How does a small protein grip a sheet whose exposed face mixes aliphatic and aromatic side chains with hydroxyls, amides and open backbone? It must cover the greasy patches while finding partners for the polar groups it takes away from water. That is the problem posed by this site on a pyocin knob domain-containing protein from Phocaeicola sartorii.

The target sequence: MNNLKLYPFMFREVINDDTDLNSVTKNGIYQLIGASGNNTPIRWGILLVFGYGGYLFQILSNVSTDIVVVKLRTGNEIGFSDWKTVSLT

The starting design, a 93-residue minibinder: GKKVITLTKVVAPEEADKEMEKLEKEAAEAEMKLMKDVVKLEKKGDTSEKKLSKVLKKNAKVVVIMMQMLTVMAAKASGDKKPVKVTKTFVFN

A model of the two together, with the target as the first chain:
């Protein structure tokens, strides 16, 4: 019996290299530590990825400032939209 | 007026695994609600930046939980026997 537990909203990994965020499609939470890849408008922070029925959603937020910046985008198996900045003020 | 939410989280290193498990449950619930709200917009063909921002503001708990998870991970990584305190301020219109 294969008892593999998958936690779709758990910490997945650290992104600290030139990984393109378009390639980050597994549901979960990722920490960005000096991320340098394409489609990475916030290099230090946290990324949430989740999906439903072929629809993907990425939420990206900084962690290193007093002012919180949140960006989001949507996508599917073909690709993601441009990043959109959420106004929290 | 503006609404201000200030979040302070203190996590002792020895409580980190237990706190992370709690946060994972809360995240799953909050993310499911956010997903349902986004799917509603997608089905209406109305996934503009303005509409998505409004949905995220309604579901801001997801961002709060993400920040709390970072606090727990920092406590685990530090090896520090002292609690880690993180304060984040969110301002809503």
């Amino acid at each position: 019996m294969n008892n593999l537990k998958l936690y779709p909203f758990m910490f997945r990994e650290v992104i600290n290299d030139d990984t393109d965020l378009n390639s980050v499609t597994k549901n979960g939470i990722y920490q960005l530590i000096g991320a340098s890849g394409n489609n990475t408008p916030i290099r230090w922070g946290i990324l949430l990825v989740f999906g439903y029925g072929g629809y993907l959603f990425q939420i990206l937020s900084n962690v290193s400032t007093d002012i919180v910046v949140v960006k989001l985008r949507t996508g599917n198996e073909i690709g993601f939209s441009d990043w959109k900045t959420v106004s929290l003020t | 007026g503006k609404k201000v939410i200030t979040l302070t989280k203190v996590v002792a290193p020895e409580e980190a695994d237990k706190e992370m498990e709690k946060l994972e449950k809360e995240a799953a619930e909050a993310e499911m609600k956010l997903m349902k709200d986004v799917v509603k917009l997608e089905k209406k063909g109305d996934t503009s930046e303005k509409k998505l921002s409004k949905v995220l503001k309604k579901n801001a708990k997801v961002v709060v939980i993400m920040m709390q998870m970072l606090t727990v991970m920092a406590a685990k990584a530090s090896g520090d026997k002292k609690p880690v305190k993180v304060t984040k301020t969110f301002v809503f219109n």

All structures and binding outcomes here come from computation, and none has been measured. Replacements are always in the binder, and each trial is compared with the template, the best design so far.

## Trial 1: M35V

What happens when M35V shortens a side chain on helix 1?

Prediction: Modelled affinity is about the same. Methionine lies against target F50, G51 and Y52, whereas valine reaches only Y52. The longer reach seems dispensable here, and the starting design remains the template.

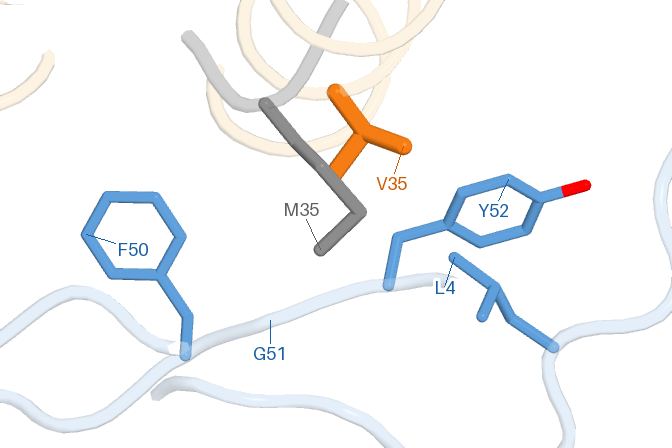
M35V beside target F50, G51 and Y52, with the old side chain gray, the new one orange and target residues blue. Here and below, any dashes link polar atoms that lie close in one sampled model; the text goes by what most predictions agree on, which may be fewer bonds.

## Trial 2: T47V/S53T

How does the design respond to T47V/S53T, in a loop and helix 2?

Prediction: It is a comparable predicted binder, and the template stays. Binder T47 originally grazes target Y55 and K84, and binder S53 grazes target V86. The variant cannot be placed reliably, so its contacts are unknown.

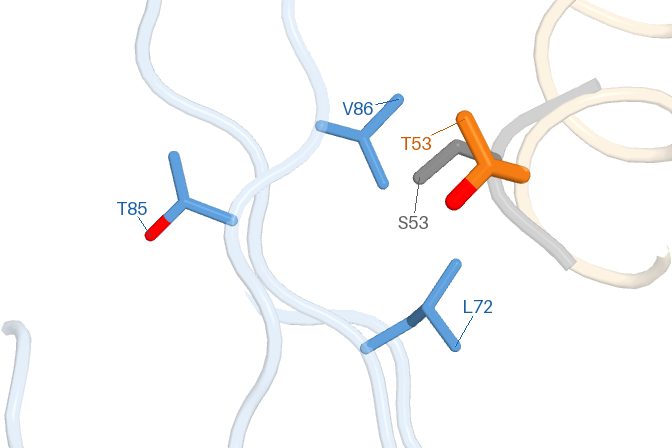
S53T near target L72, T85 and V86.

## Trial 3: V38Q/M69L

What follows from V38Q/M69L, on helices 1 and 3?

Prediction: This is a poorer predicted binder, and the pair is dropped. In the template, V38 rests on target Y55 and F57, and M69 on target I29. A polar amide may suit that aromatic patch badly, but the variant's placement is uncertain and this trial does not separate the replacements.

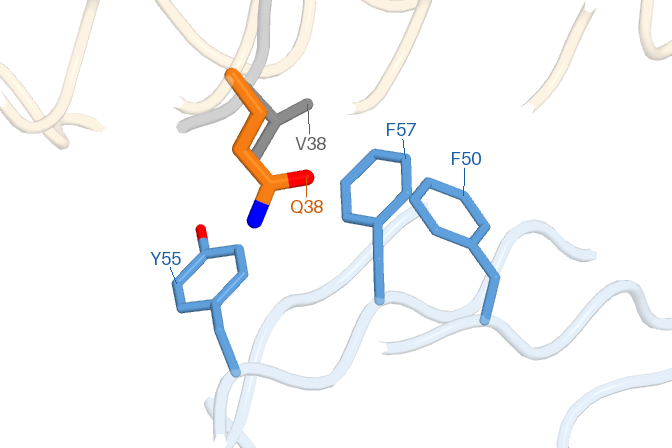
V38Q laid onto the template's pose, beside target F50, Y55 and F57.

## Trial 4: L70Q

What does L70Q do by putting an amide on helix 3?

Prediction: Computed affinity increases, and the variant becomes the template. Leucine touches target Q31 and I46. Glutamine keeps I46, adds target V63 and hydrogen-bonds to the backbone of target N62. It probably suits this boundary between strand and loop because its methylenes cover nonpolar surface while its tip satisfies backbone.

Elsewhere, binder S53, L56 and V63 gain contact with target S87, L88 and V70, respectively, while binder L34 and M35 release target F50 and G51.

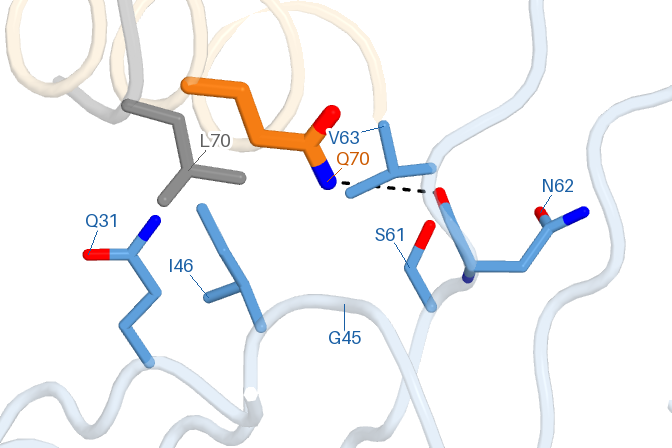
L70Q among target Q31, I46, N62 and V63.

## Trial 5: M32P/E42Q

M32P/E42Q adds a proline to helix 1 and removes a charge; what should we expect?

Prediction: The pair gives a better predicted binder and is carried forward. Binder M32 leans on target F50 and Y52, while proline has no lasting partner. Binder Q42 touches target Y55 and T74 as glutamate does, but its hydrogen bond moves from T74 to the backbone of target G75.

Unlike a carboxylate, an amide can donate to a backbone carbonyl, which may help. Binder L34 and M35 also recover target F50 and G51, although binder K36 and V63 lose target Y52 and V70. Neither replacement can take the credit alone.

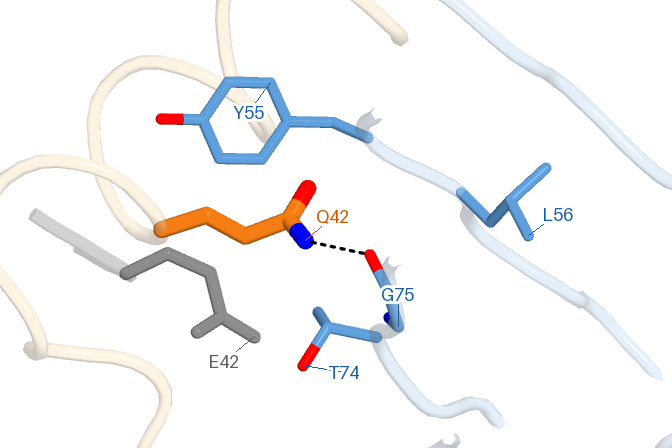
E42Q beside target Y55, T74 and G75.

## Trial 6: L34I

Does moving a methyl branch, as L34I does, matter?

Prediction: Modelled affinity increases, so I34 joins the template. Both isomers sit against target F50 and F57, and the local contacts do not explain the gain. A subtle shift of helix 1 is possible, since binder E31 now hydrogen-bonds to target N27 and the G51 backbone. Binder T89 also meets target I67, while binder E49 and K57 lose hydrogen bonds to the target's C-terminal backbone.

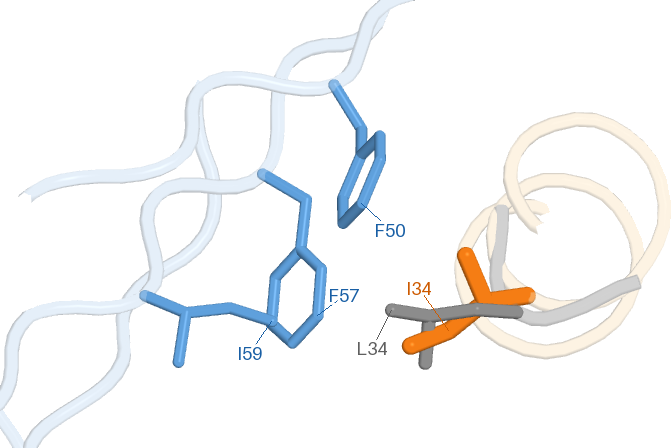
L34I with target F50, F57 and I59.

## Trial 7: A12N/V62I

What comes of A12N/V62I, in a loop and helix 3?

Prediction: Expected affinity holds level, and the template stands. Neither alanine nor asparagine at binder position 12 engages the target consistently. Binder I62 keeps valine's contact with target F50 and extends to L48, without evident benefit.

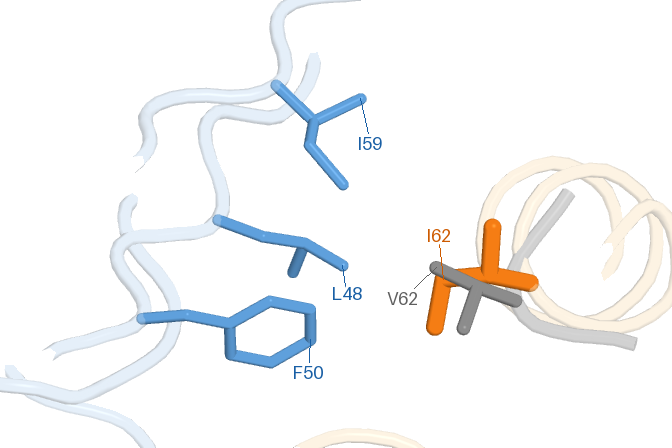
V62I near target L48, F50 and I59.

## Trial 8: V62I

And what does V62I do alone?

Prediction: The variant is an equivalent predicted binder and is set aside. Isoleucine again adds target L48 to F50. Binder Q70 gains target V63 while binder T89 loses target I67, so small changes may offset each other.

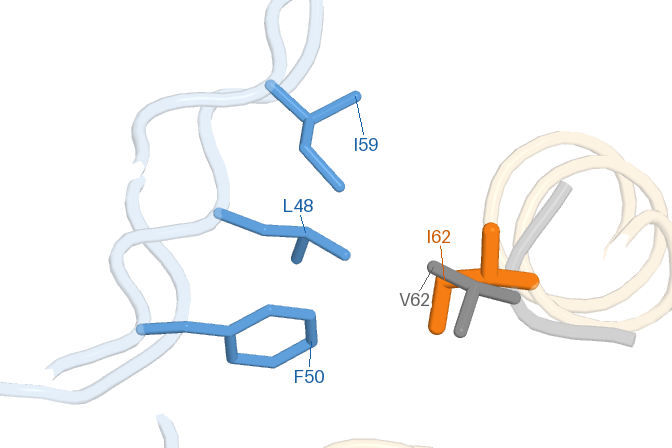
V62I beside target L48, F50 and I59.

## Trial 9: E21T

What is the effect of removing a helix 1 charge with E21T?

Prediction: Computed affinity hardly moves, and E21 stays. Neither side chain holds on to the target, which probably explains the indifference, although binder Q70 picks up target V63.

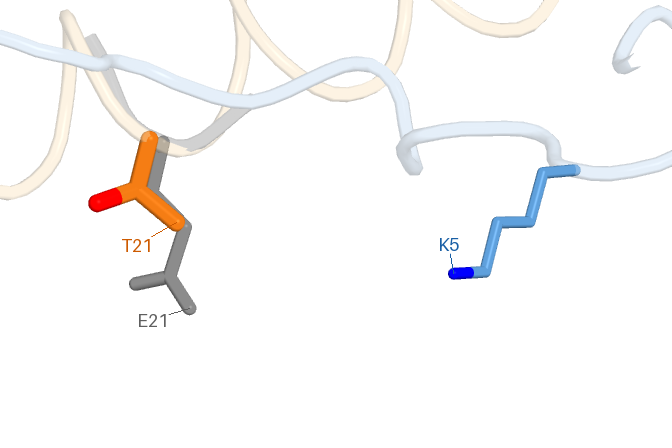
E21T with target K5.

## Trial 10: Q42M

How does Q42M, an exchange of amide for thioether, fare?

Prediction: It is neither a better nor a poorer predicted binder, so Q42 remains. Methionine keeps target Y55 and T74 and lies against G75 in place of hydrogen-bonding to it. That bond appears unnecessary when a neutral chain of similar length fills the space.

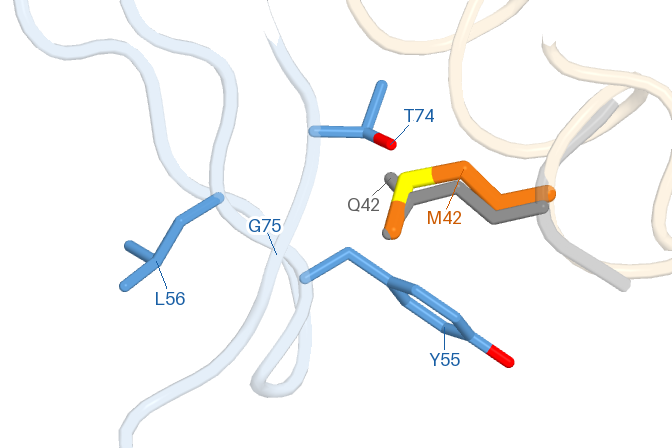
Q42M among target Y55, T74 and G75.

## Trial 11: E31W/F90I

What if E31W/F90I adds an aromatic side chain to helix 1 and takes one from strand 2?

Prediction: Modelled affinity is essentially unchanged, and neither is kept. Tryptophan retains target F50 and reaches F9, but gives up glutamate's hydrogen bonds to target N27 and G51. At binder position 90, isoleucine touches target L88 in place of V68, V70 and V86. Gains and losses may cancel.

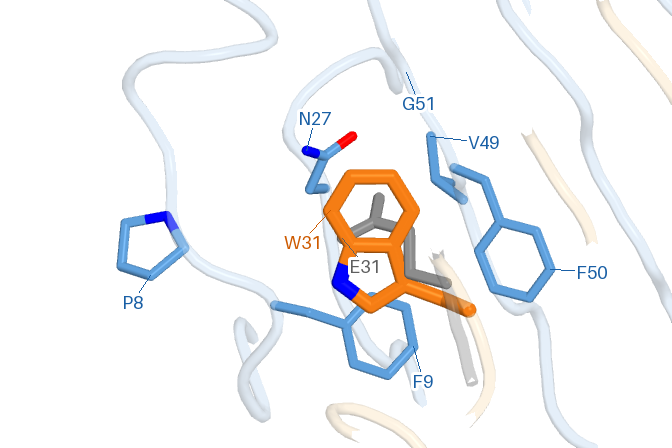
E31W near target F9, N27, F50 and G51.

## Trial 12: A28S/M67Q

Where does A28S/M67Q lead, with new polar groups on helices 1 and 3?

Prediction: A better predicted binder results, and it becomes the template. Alanine simply touches target F9, whereas serine rests on target P8 and hydrogen-bonds to the F9 backbone. Binder Q67 preserves methionine's contact with target V68 and adds a hydrogen bond to target S61.

Each new polar group thus has a partner, plausibly repaying the cost of shedding water, though their contributions cannot be separated. Binder M20 also gains target F11 and I29, and binder K25 gains target Y7. In exchange, binder E24 leaves target I29 and binder E31 loses its hydrogen bonds.

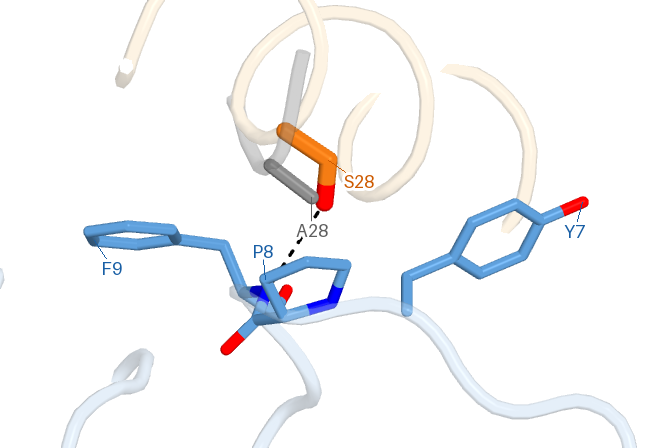
A28S alongside target Y7, P8 and F9.

## Trial 13: V62I/M69L

What does V62I/M69L do by reshaping the nonpolar face of helix 3?

Prediction: Expected affinity stays much the same, as does the choice of template. Binder I62 settles against target L48, which valine only brushes, and binder L69 adds target I46 to I29. Losses elsewhere may balance this, as binder M20 leaves target I29 and binder L56 leaves target V70 and V86.

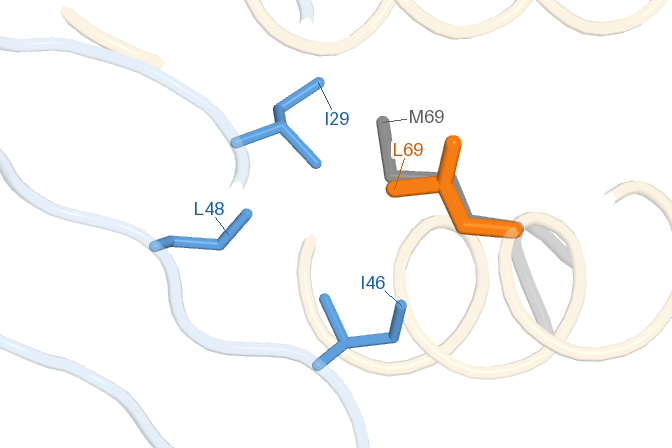
M69L with target I29, I46 and L48.

## Trial 14: V62I

How does V62I behave by itself on the present template?

Prediction: It gives a similar predicted binder and is not retained. Glancing contacts with target L48, F50 and I59 become closer ones, but helix 1 rearranges its contacts, and binder S28 loses its hydrogen bond to target F9. Tighter local packing need not improve the whole interface.

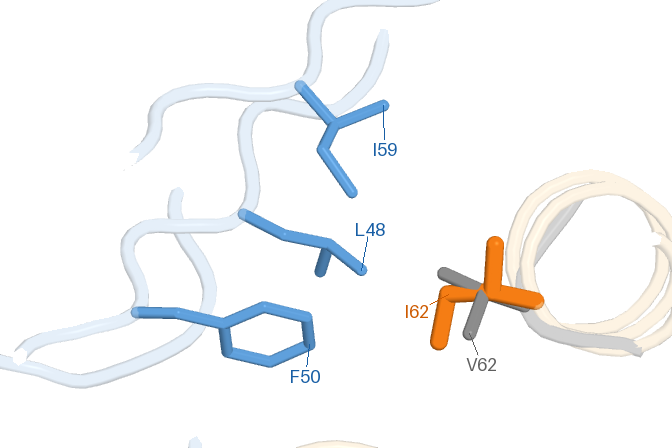
V62I among target L48, F50 and I59.

## Trial 15: M69L

What about M69L alone?

Prediction: There is no clear change in computed affinity, and M69 stays. Leucine touches target I29, as methionine does, and also I46. This tolerance points toward V38Q as the trouble in trial 3, although the template has changed since then.

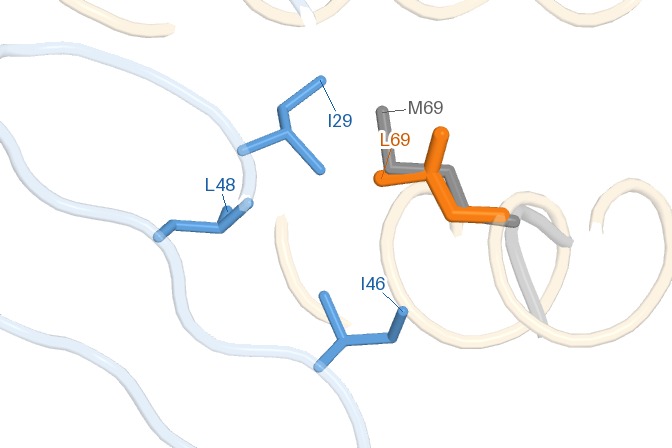
M69L beside target I29, I46 and L48.

## Trial 16: E21D

Does it matter if E21D keeps the charge on a shorter chain?

Prediction: Modelled affinity is steady, leaving the template in place. Glutamate only skims target K5 and Y7, while aspartate forms a salt bridge with K5. Water competes well for charges at an interface's rim, which may explain the lack of reward.

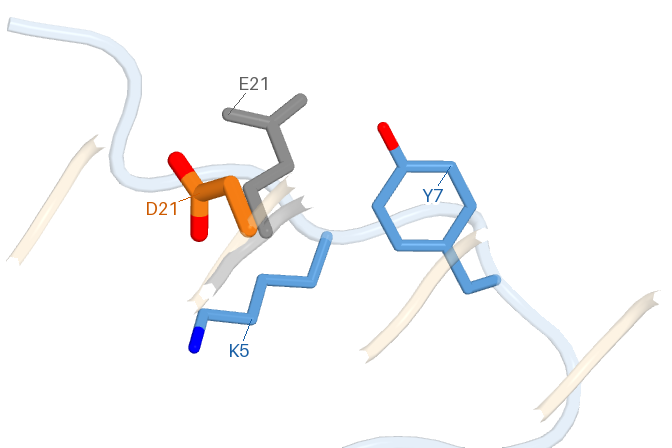
E21D near target K5 and Y7.

## Trial 17: V91I

What does enlarging a strand 2 side chain with V91I bring?

Prediction: The two designs are comparable predicted binders, and V91 remains. Either residue makes a backbone-to-backbone hydrogen bond with target T89, an interaction that probably cares little about an extra side-chain carbon.

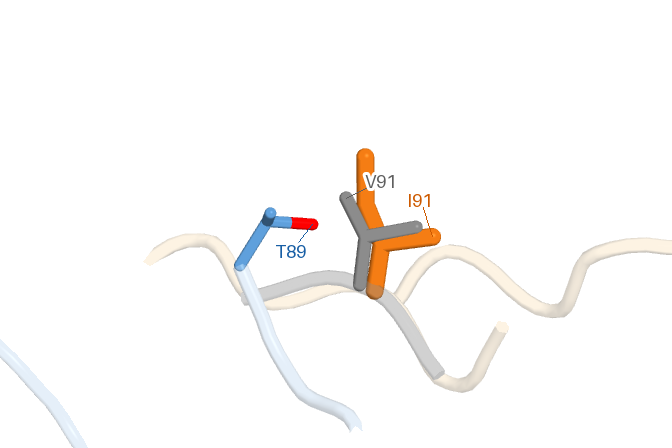
V91I next to target T89.

## Trial 18: M73I

How does M73I, a branched side chain for a flexible one, affect the design?

Prediction: Computed affinity is about level, and the template is kept. Methionine spans target F11, Q31 and I46, while isoleucine reaches only Q31. Helix 1 both gains and loses contacts, and it is unclear why the shorter reach costs so little.

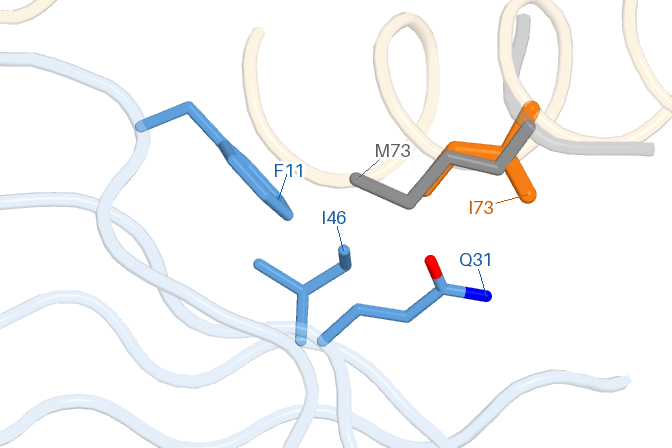
M73I with target F11, Q31 and I46.

## What the target wants

The best design is the template from trial 12. It carries A28S/M32P/L34I/E42Q/M67Q/L70Q and is a far better predicted binder than the start, with a confidently modelled interface.

Its sequence: GKKVITLTKVVAPEEADKEMEKLEKEASEAEPKIMKDVVKLQKKGDTSEKKLSKVLKKNAKVVVIMQQMQTVMAAKASGDKKPVKVTKTFVFN

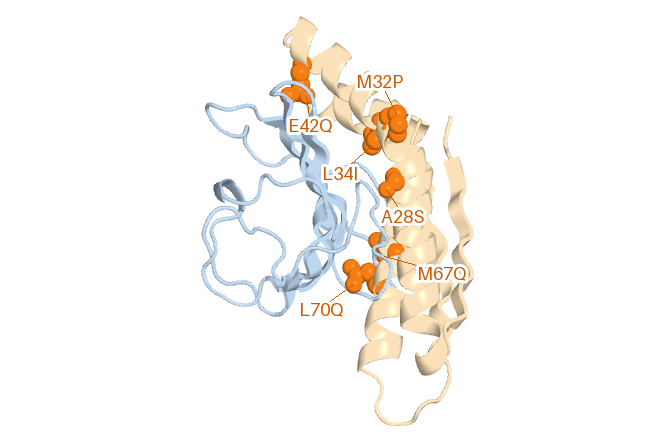
The final complex, with the target pale blue, the binder pale orange and side chains that differ from the start as orange spheres.

The predictions favor a nonpolar center. Binder I34, M35, V38 and V39 cover the aromatic patch of target F50, Y52, Y55 and F57. Binder L52 and L56 lie around target L72, and binder M66, M69 and M73 cover target I29, I46 and L48. At the end of the chain, binder V91 and N93 pair with the backbone of target T89 and S87.

Around that center, they favor neutral polar side chains that reach a partner: glutamine at binder position 70 for the backbone of target S61 and N62 and, tested together, serine at 28 and glutamine at 67 for target F9 and S61. Binder position 42 accepts glutamine or methionine, and position 34 prefers isoleucine to leucine.

They suggest avoiding a polar residue at binder position 38, though that evidence is indirect. They also offer little for extra nonpolar contact at 62 or 69, a larger side chain at 91, or a peripheral salt bridge at 21.